The target is a reverse transcriptase from Benincaseae, possibly just one domain of it.

Target sequence: MSCVVQSSLVIEIVRRQSEDINLQKKLEKSKKGLEVEFELRTDRAIVKQGRLCVSNISKLKNAILEEAHSATYTMHPGSTKMYRTLKKTYWWSGMKREIAEYVDRCLICQ

Starting nanobody, numbered sequentially rather than by an antibody scheme: QVQLVESGGGLVQPGRSLRLSCAASGYSVEYLKMAWYRQAPGKQRELVASIDNLGRTEYADSVKGRFTISRDNGKNTVYLQMNSLKPEDTAVYYCNVGSGEYWGQGTQVTVSS

Predicted starting complex, target first:
């Protein structure tokens, strides 16, 4: 994230935040001091406690899960380790459950 | 609640220019995708131009090279500069924020001899 090069996936996640009115409402509440969980970074990304917020768009979530499951994280065991890794970077509502469902579906299909 | 007020429409002759403005209140729209749509009588509303939170713009093919979308974050306002207007550009123009979530009431643009 702090590297010179950002992935095209991260850029698209940030662009799609501009279409997510509910996320913008959460940011505005945080700016007013009602809750302080959401922030705007200097690269215009909305984060929750430092984690990049991912809008509810299946294409984006699937891309994140696919990258984590099959690229540099091919030794994977269970959804708990995958969640622990991904939560360092990303946030979305229901994330832990959705990762568990992804892992379960993938193992079953093989 | 976001409120959007369009202005700058009118009756003009072909080949002339107009500049539309859309001022937002209630929320900061700096980080939202903003767009102009238009609707002629009896037709579906169509995208004219959009500008996202990173400044990337998109235009309908029919307006490329003639229309320019821009934003002024300090005034919470989006603009549409319409040059070389044609009768086919006649429509009500609507400001949109949040990919369809919030709409203005519209401003009429009429291009006629």
């Amino acid at each position: 994230m702090s590297c010179v090069v950002q992935s095209s996936l991260v850029i698209e996640i940030v662009r799609r935040q501009s279409e997510d009115i509910n996320l913008q409402k959460k940011l505005e509440k945080s700016k007013k001091g009602l809750e302080v969980e959401f922030e705007l970074r200097t690269d215009r990304a909305i984060v929750k406690q430092g984690r990049l917020c991912v809008s509810n768009i299946s294409k984006l979530k699937n891309a994140i899960l696919e990258e984590a499951h099959s690229a540099t994280y091919t030794m994977h065991p269970g959804s708990t380790k995958m969640y622990r890794t991904l939560k360092k970077t990303y946030w979305w509502s229901g994330m832990k459950r959705e990762i568990a469902e992804y892992v379960d579906r993938c193992l079953i299909c093989q | 609640q976001v409120q959007l007020v369009e202005s700058g429409g009118g009756l003009v002759q072909p080949g002339r220019s107009l500049r539309l403005s859309c001022a937002a209140s209630g929320y900061s729209v700096e980080y939202l995708k903003m767009a102009w749509y238009r609707q002629a009588p009896g037709k579906q509303r169509e995208l004219v131009a959009s500008i996202d939170n990173l400044g990337r713009t998109e235009y309908a093919d029919s307006v490329k090279g003639r229309f320019t979308i821009s934003r002024d974050n300090g005034k919470n306002t989006v603009y549409l500069q319409m040059n070389s207007l044609k009768p086919e550009d006649t429509a009500v123009y609507y400001c949109n924020v949040g990919s369809g979530e919030y709409w203005g009431q519209g401003t009429q643009v009429t291009v006629s001899s």

All structures and binding outcomes here are computed predictions, not laboratory measurements.

## Trial 1: S28T and Y31V

Problem: What do S28T and Y31V, in the binder's CDR1 loop, do to the predicted strength of the complex?

Solution: They strengthen it. S28 only grazes target E28, whereas T28 hydrogen-bonds to target E28 and K31. Y31 rests against target L40 and R44; the smaller V31 meets target Q24, L27 and L40, a largely hydrophobic patch suited to valine. Either substitution could be responsible. This design becomes the template, the running best on which trials are built.

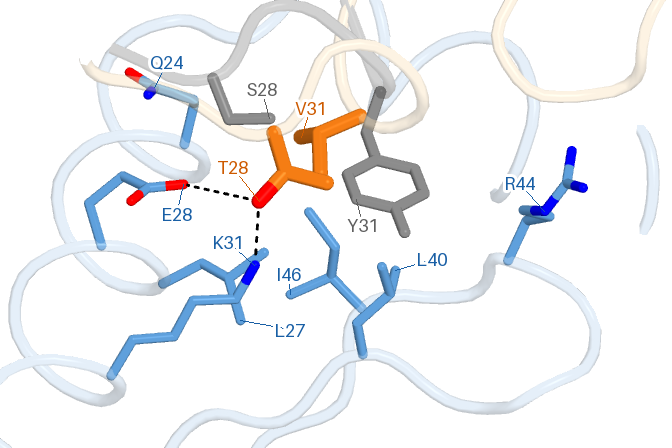
S28T and Y31V, old side chains gray and new ones orange, with target residues including L27, E28, K31 and L40 in blue. These views use one predicted model apiece and draw its polar contacts as dashes; some don't hold up in repeat predictions, and the text doesn't count them.

## Trial 2: T28Y and L32S

Problem: Is predicted binding better after T28Y and L32S in CDR1, or not?

Solution: Not better; it is about the same, and the template stays. Y28 lies against target E28 and K31 without threonine's hydrogen bonds. New bonds may compensate: binder S32 and Y27 hydrogen-bond to target Q24, and binder E30 forms a salt bridge with target K31.

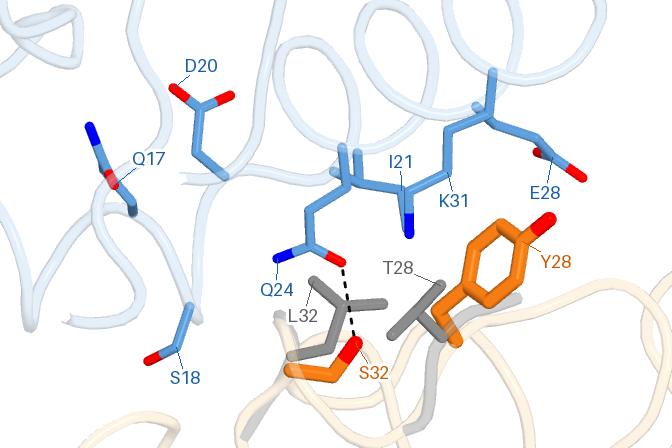
T28Y and L32S beside target Q24, E28 and K31.

## Trial 3: T28H and L32V

Problem: Could T28H and L32V give the binder a tighter predicted hold?

Solution: No, a looser hold is expected. V32 touches target Q24 as leucine does, but H28 merely leans on target K31, and binder E30 loses its salt bridge to target R44. The missing threonine hydrogen bonds, with nothing replacing them, may contribute.

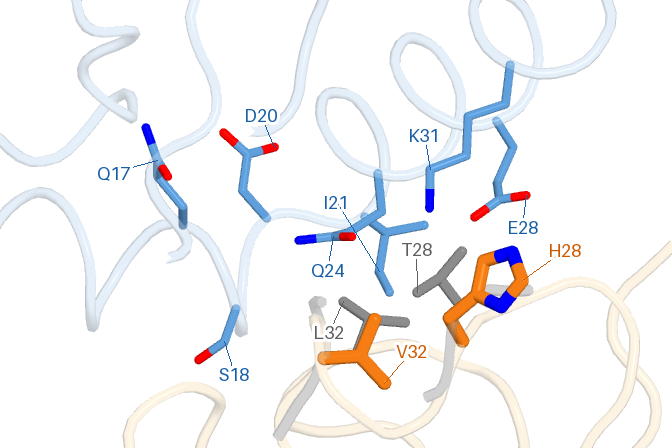
T28H and L32V beside target Q24, E28 and K31.

## Trial 4: K33I

Problem: Is this binder improved by K33I in CDR1?

Solution: It appears not; predicted binding worsens greatly. Binder K33 shares a backbone hydrogen bond with target S18 and a salt bridge with target E19. Isoleucine cannot supply the charge, though the variant has no reliable bound structure to confirm that explanation.

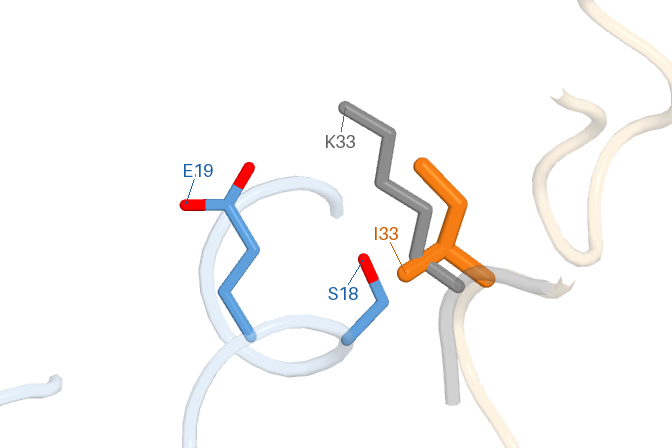
K33I overlaid on the template's pose, with target S18 and E19.

## Trial 5: E30P

Problem: In what direction, if any, would E30P in CDR1 move predicted binding?

Solution: Sharply downward, with no dependable placement on the target. Binder E30 forms a salt bridge with R44 on a target strand. Proline removes the charge and restricts the backbone, and either effect could unsettle the loop.

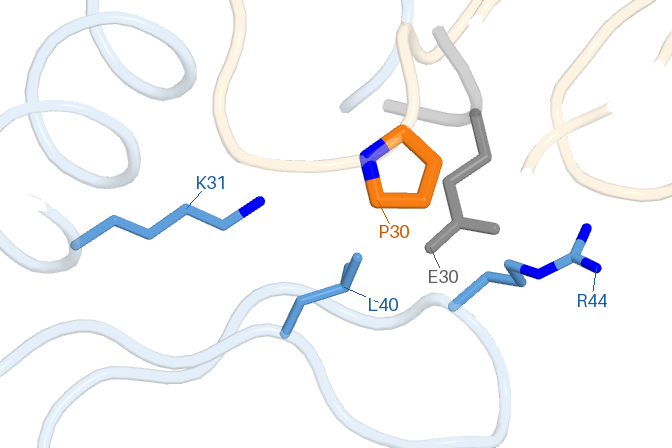
E30P overlaid on the template's pose, with target K31, L40 and R44.

## Trial 6: T28S and L32I

Problem: Assume T28S and L32I are introduced. Is binding predicted to drop?

Solution: No, it is predicted to stay level, so the template is unchanged. I32 keeps leucine's contact with target Q24. S28 retains a hydroxyl yet loses the hydrogen bonds to target E28 and K31, suggesting that threonine's methyl group helps position the residue.

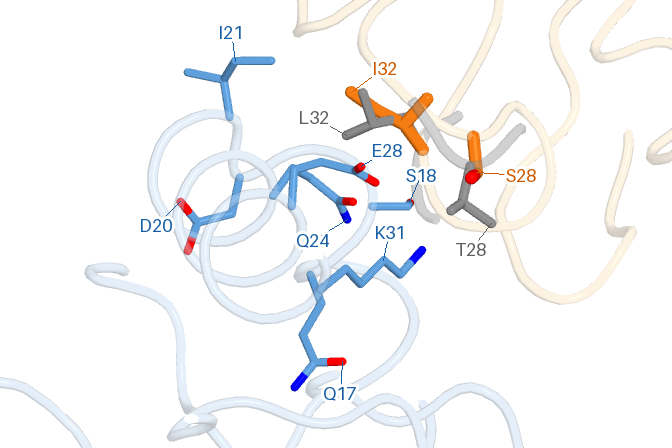
T28S and L32I beside target Q24, E28 and K31.

## Trial 7: N53D and R56Y

Problem: What do N53D and R56Y in CDR2 do to the modelled strength of the complex?

Solution: They weaken it severely, leaving the binding geometry uncertain. In the template, N53 hydrogen-bonds to the backbone of target V14, and R56 lies against target R15 despite their like charges. Aspartate lacks asparagine's side-chain hydrogen-bond donor, a plausible cause, but the tyrosine may also matter.

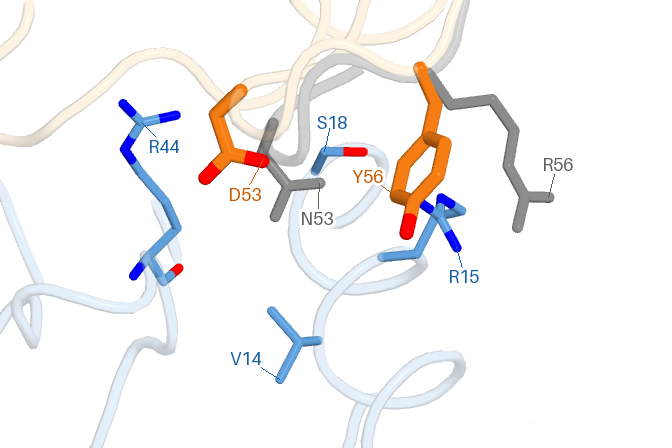
N53D and R56Y overlaid on the template's pose, with target V14, R15 and S18.

## Trial 8: L32F

Problem: Is predicted binding better after L32F, or not?

Solution: No, it is worse. Both side chains sit against target Q24, so the contacts do not explain the decline. The aromatic ring may be too bulky beside this target helix.

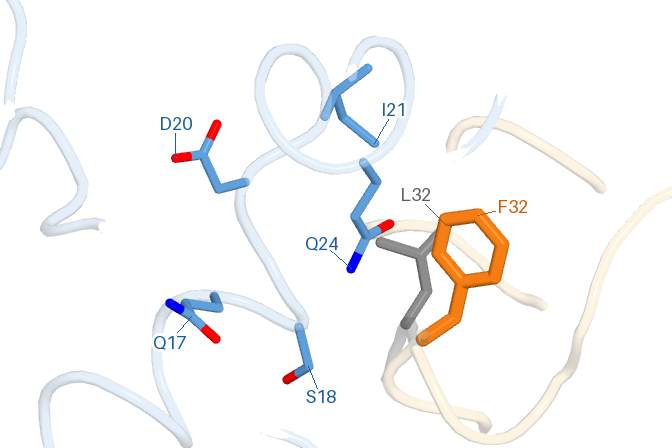
L32F beside target S18, I21 and Q24.

## Trial 9: N53Q

Problem: Could N53Q tighten the binder's expected hold?

Solution: No, the predicted hold is far looser, and no trustworthy complex emerges. Glutamine keeps the amide but adds a carbon. Asparagine's length may be what lets it bond to the backbone of target V14 while fitting against target S18.

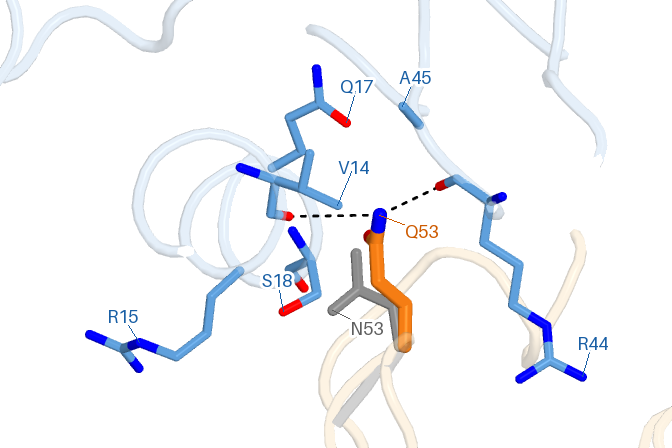
N53Q beside target V14, S18 and R44.

## Trial 10: L32I

Problem: Is this binder improved by L32I alone?

Solution: It appears so; predicted binding rises, and I32 joins the template. It still touches target Q24, and the binder sheds some packing elsewhere, so the contacts leave the gain unexplained. The result suggests that T28S cancels this benefit in trial 6.

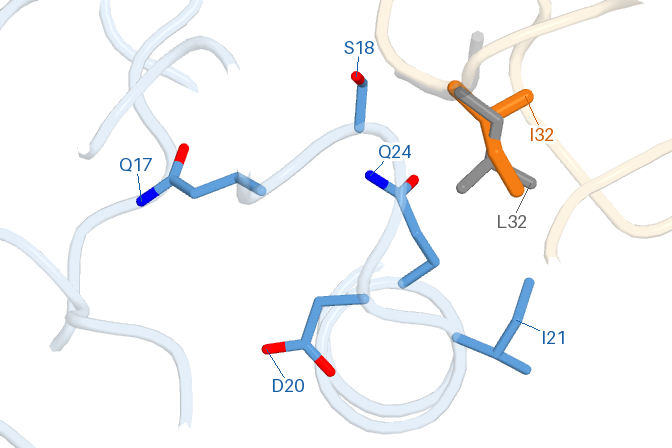
L32I beside target S18, I21 and Q24.

## Trial 11: I32A and G98A

Problem: In what direction, if any, would I32A in CDR1 and G98A in CDR3 move predicted binding?

Solution: Upward, and both enter the template. Neither alanine makes much contact: A32 only brushes target S18 and Q24, and A98 has no consistent target partner. However, binder Y27 now rests on target I21 and hydrogen-bonds to target Q24, while binder E30 reaches target L40. A smaller residue 32 may let CDR1 settle differently, although the two substitutions are not separated here.

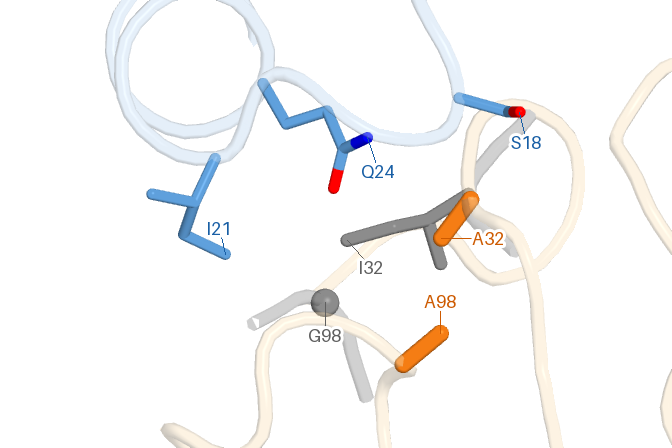
I32A and G98A with target S18, I21 and Q24.

## Trial 12: Y27L and S99M

Problem: Assume Y27L in CDR1 and S99M in CDR3 are introduced. Is binding predicted to drop?

Solution: No, it is predicted to hold steady, and neither is kept. L27 still touches target Q24 but loses tyrosine's hydrogen bond and its contact with target I21. Binder residue 99 switches from target I21 to E19, and target K25 trades a salt bridge with binder E101 for a hydrogen bond with binder Y102. Gains and losses seem to balance.

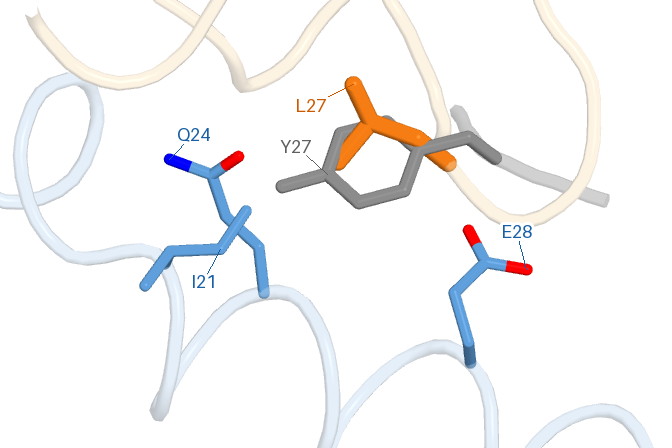
Y27L beside target I21, Q24 and E28.

## Trial 13: D52Y and L54D

Problem: What do D52Y and L54D in CDR2 do to the computed strength of the complex?

Solution: They weaken it greatly, and the binder cannot be placed reliably. In the template, D52 forms a salt bridge with target R15, while L54 covers target V14 and R15. Removing that charge pair and putting a carboxylate beside a hydrophobic valine could each be costly.

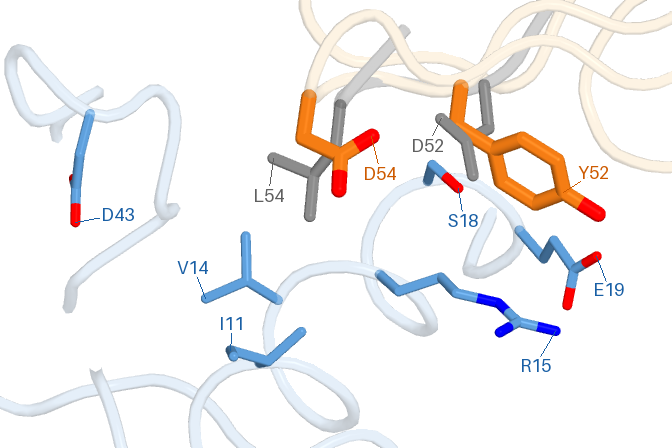
D52Y and L54D with target I11, V14 and R15.

## Trial 14: G26N and R56W

Problem: Is predicted binding better after G26N in CDR1 and R56W in CDR2, or not?

Solution: It is essentially unchanged, and the template stands. Binder residue 26 only skims target E28 either way. W56 lies against target R15 without arginine's like charge, so that repulsion seems a minor burden.

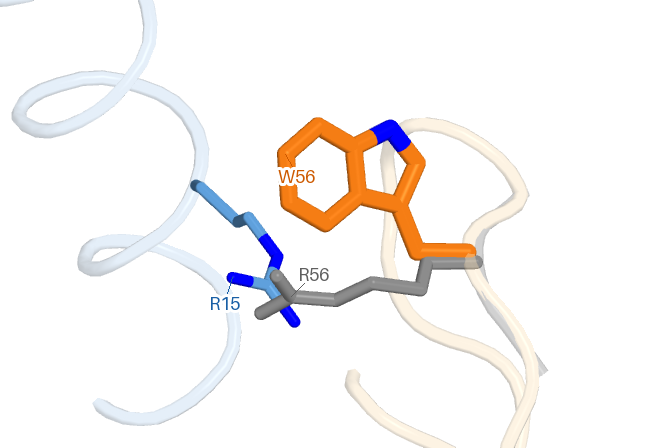
R56W beside target R15.

## Trial 15: A32F and N53L

Problem: Could A32F and N53L give the binder a tighter modelled hold?

Solution: No, a much looser one is predicted, with no convincing bound arrangement. Leucine cannot reproduce asparagine's hydrogen bond to the backbone of target V14, and phenylalanine adds bulk near target S18 and Q24. Both may contribute.

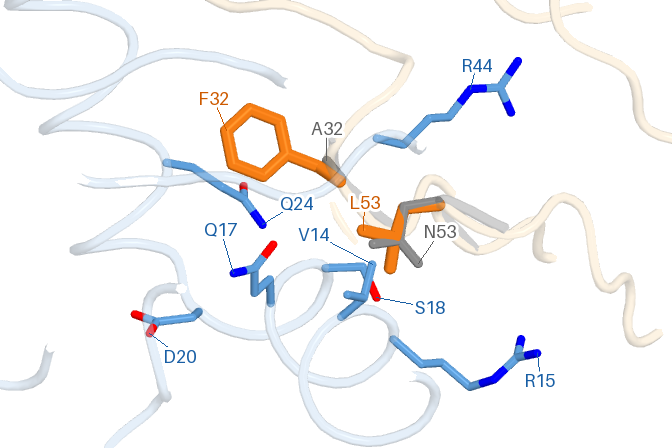
A32F and N53L overlaid on the template's pose, with target V14, S18 and Q24.

## Trial 16: A32I and N53A

Problem: Is this binder improved by A32I and N53A?

Solution: It appears not; predicted binding is far worse. A53 loses the hydrogen bond to target V14 and hardly reaches the surface. I32 presses on target Q24, while binder Y27 loses its hydrogen bond to that residue. Either loop could account for the fall.

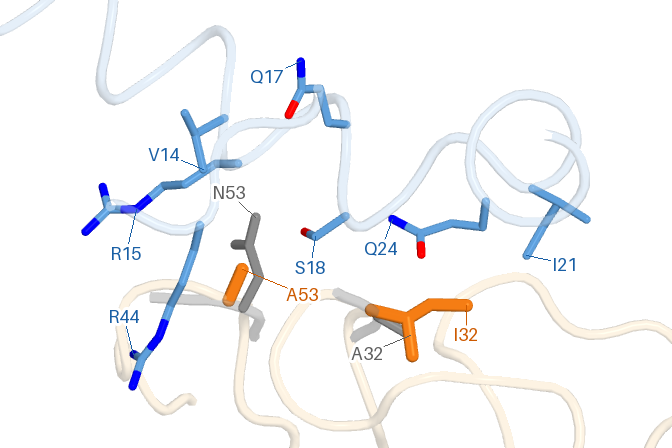
A32I and N53A beside target V14, S18 and Q24.

## Trial 17: K33D

Problem: In what direction, if any, would K33D move predicted binding?

Solution: Steeply downward. D33 forms a salt bridge with target R15 and a hydrogen bond with target S18, but the backbone-to-backbone bond with S18 disappears, as does binder E101's salt bridge to target K25. An acid near target E19 may also be unfavorable. A new salt bridge need not repay what a substitution disrupts.

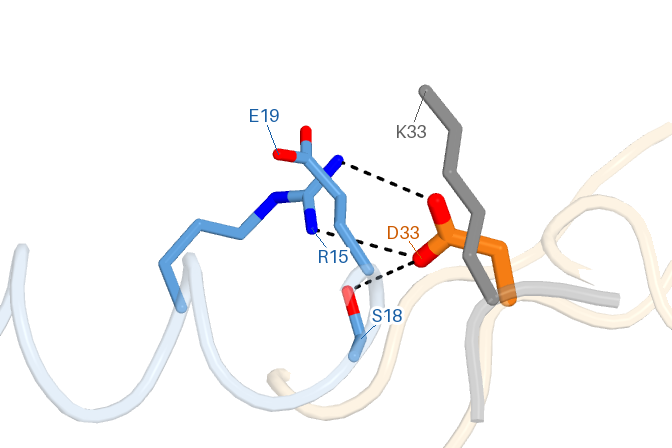
K33D beside target R15, S18 and E19.

## Trial 18: Y27F and T28I

Problem: Assume Y27F and T28I are introduced. Is binding predicted to drop?

Solution: Yes, a drop is predicted. Each substitution removes a hydroxyl. F27 loses the hydrogen bond to target Q24, and I28 lies against target L27, E28 and K31 without hydrogen bonding. Nonpolar contact seems a poor replacement, though contacts in the other binder loops also shift.

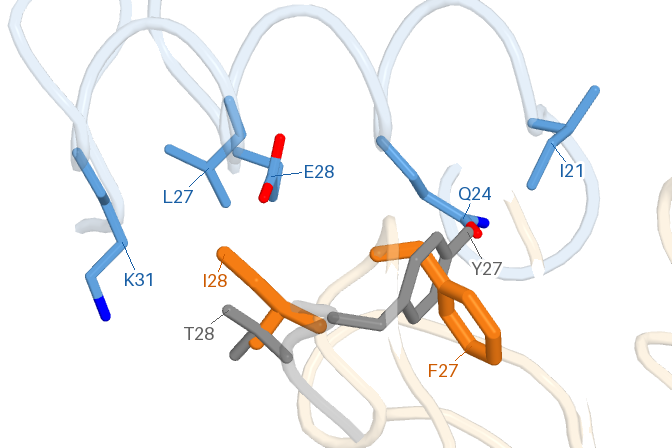
Y27F and T28I beside target Q24, L27, E28 and K31.

## Trial 19: A32V

Problem: What does A32V do to the predicted strength of the complex?

Solution: It weakens it greatly. V32 gains contact with target Q24, but binder Y27 loses its hydrogen bond there, binder V31 trades packing on that residue for a backbone hydrogen bond, and binder E30 leaves target L40. The same shifts accompany I32 in trial 16, suggesting that extra bulk here displaces the neighboring residues.

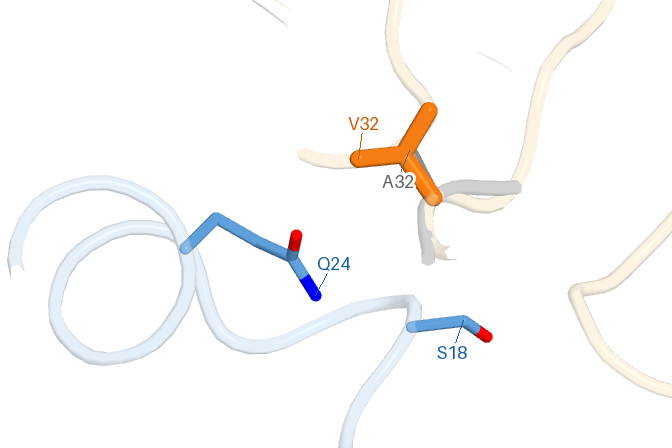
A32V beside target S18 and Q24.

## The resulting design

The best design comes from trial 11 and carries S28T, Y31V, L32A and G98A relative to the start. It is predicted to bind far better than the starting nanobody, with a confidently modelled interface.

Final sequence: QVQLVESGGGLVQPGRSLRLSCAASGYTVEVAKMAWYRQAPGKQRELVASIDNLGRTEYADSVKGRFTISRDNGKNTVYLQMNSLKPEDTAVYYCNVASGEYWGQGTQVTVSS

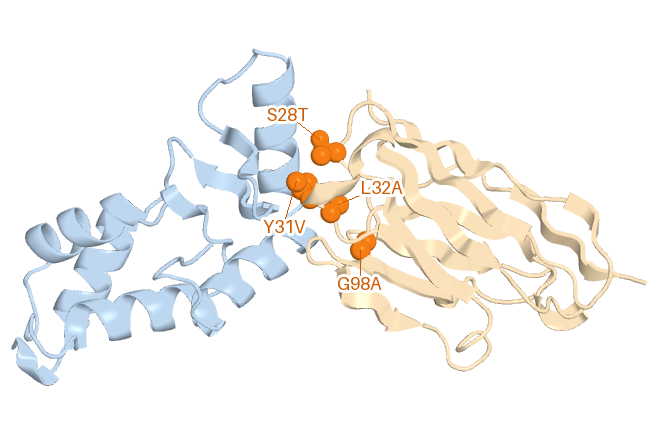
The whole final complex, with the target pale blue, the binder pale orange and side chains that differ from the start as orange spheres.

## What this target wants from a binder

In CDR1, the predictions favor hydrogen bonds to the target helix bearing Q24, E28 and K31, supplied by binder Y27 and T28. Acidic binder E30 pairs with target R44, and compact, hydrophobic V31 meets target L27, L40 and I46. Alanine is favored at binder position 32, at least alongside A98, and lysine at 33, where the backbone bonds to target S18.

In CDR2, they favor asparagine at 53, which bonds to the backbone of target V14; even glutamine fares poorly. An acid at binder position 52 and a hydrophobic residue at 54 suit target R15 and V14, though these are only tested together. Binder position 56 appears more tolerant. In CDR3, S99 and E101 touch target I21, and E101 pairs with target K25.

The predictions argue against proline at binder position 30, enlarging A32, placing isoleucine or aspartate at 33, replacing N53, or stripping the hydroxyls from both 27 and 28.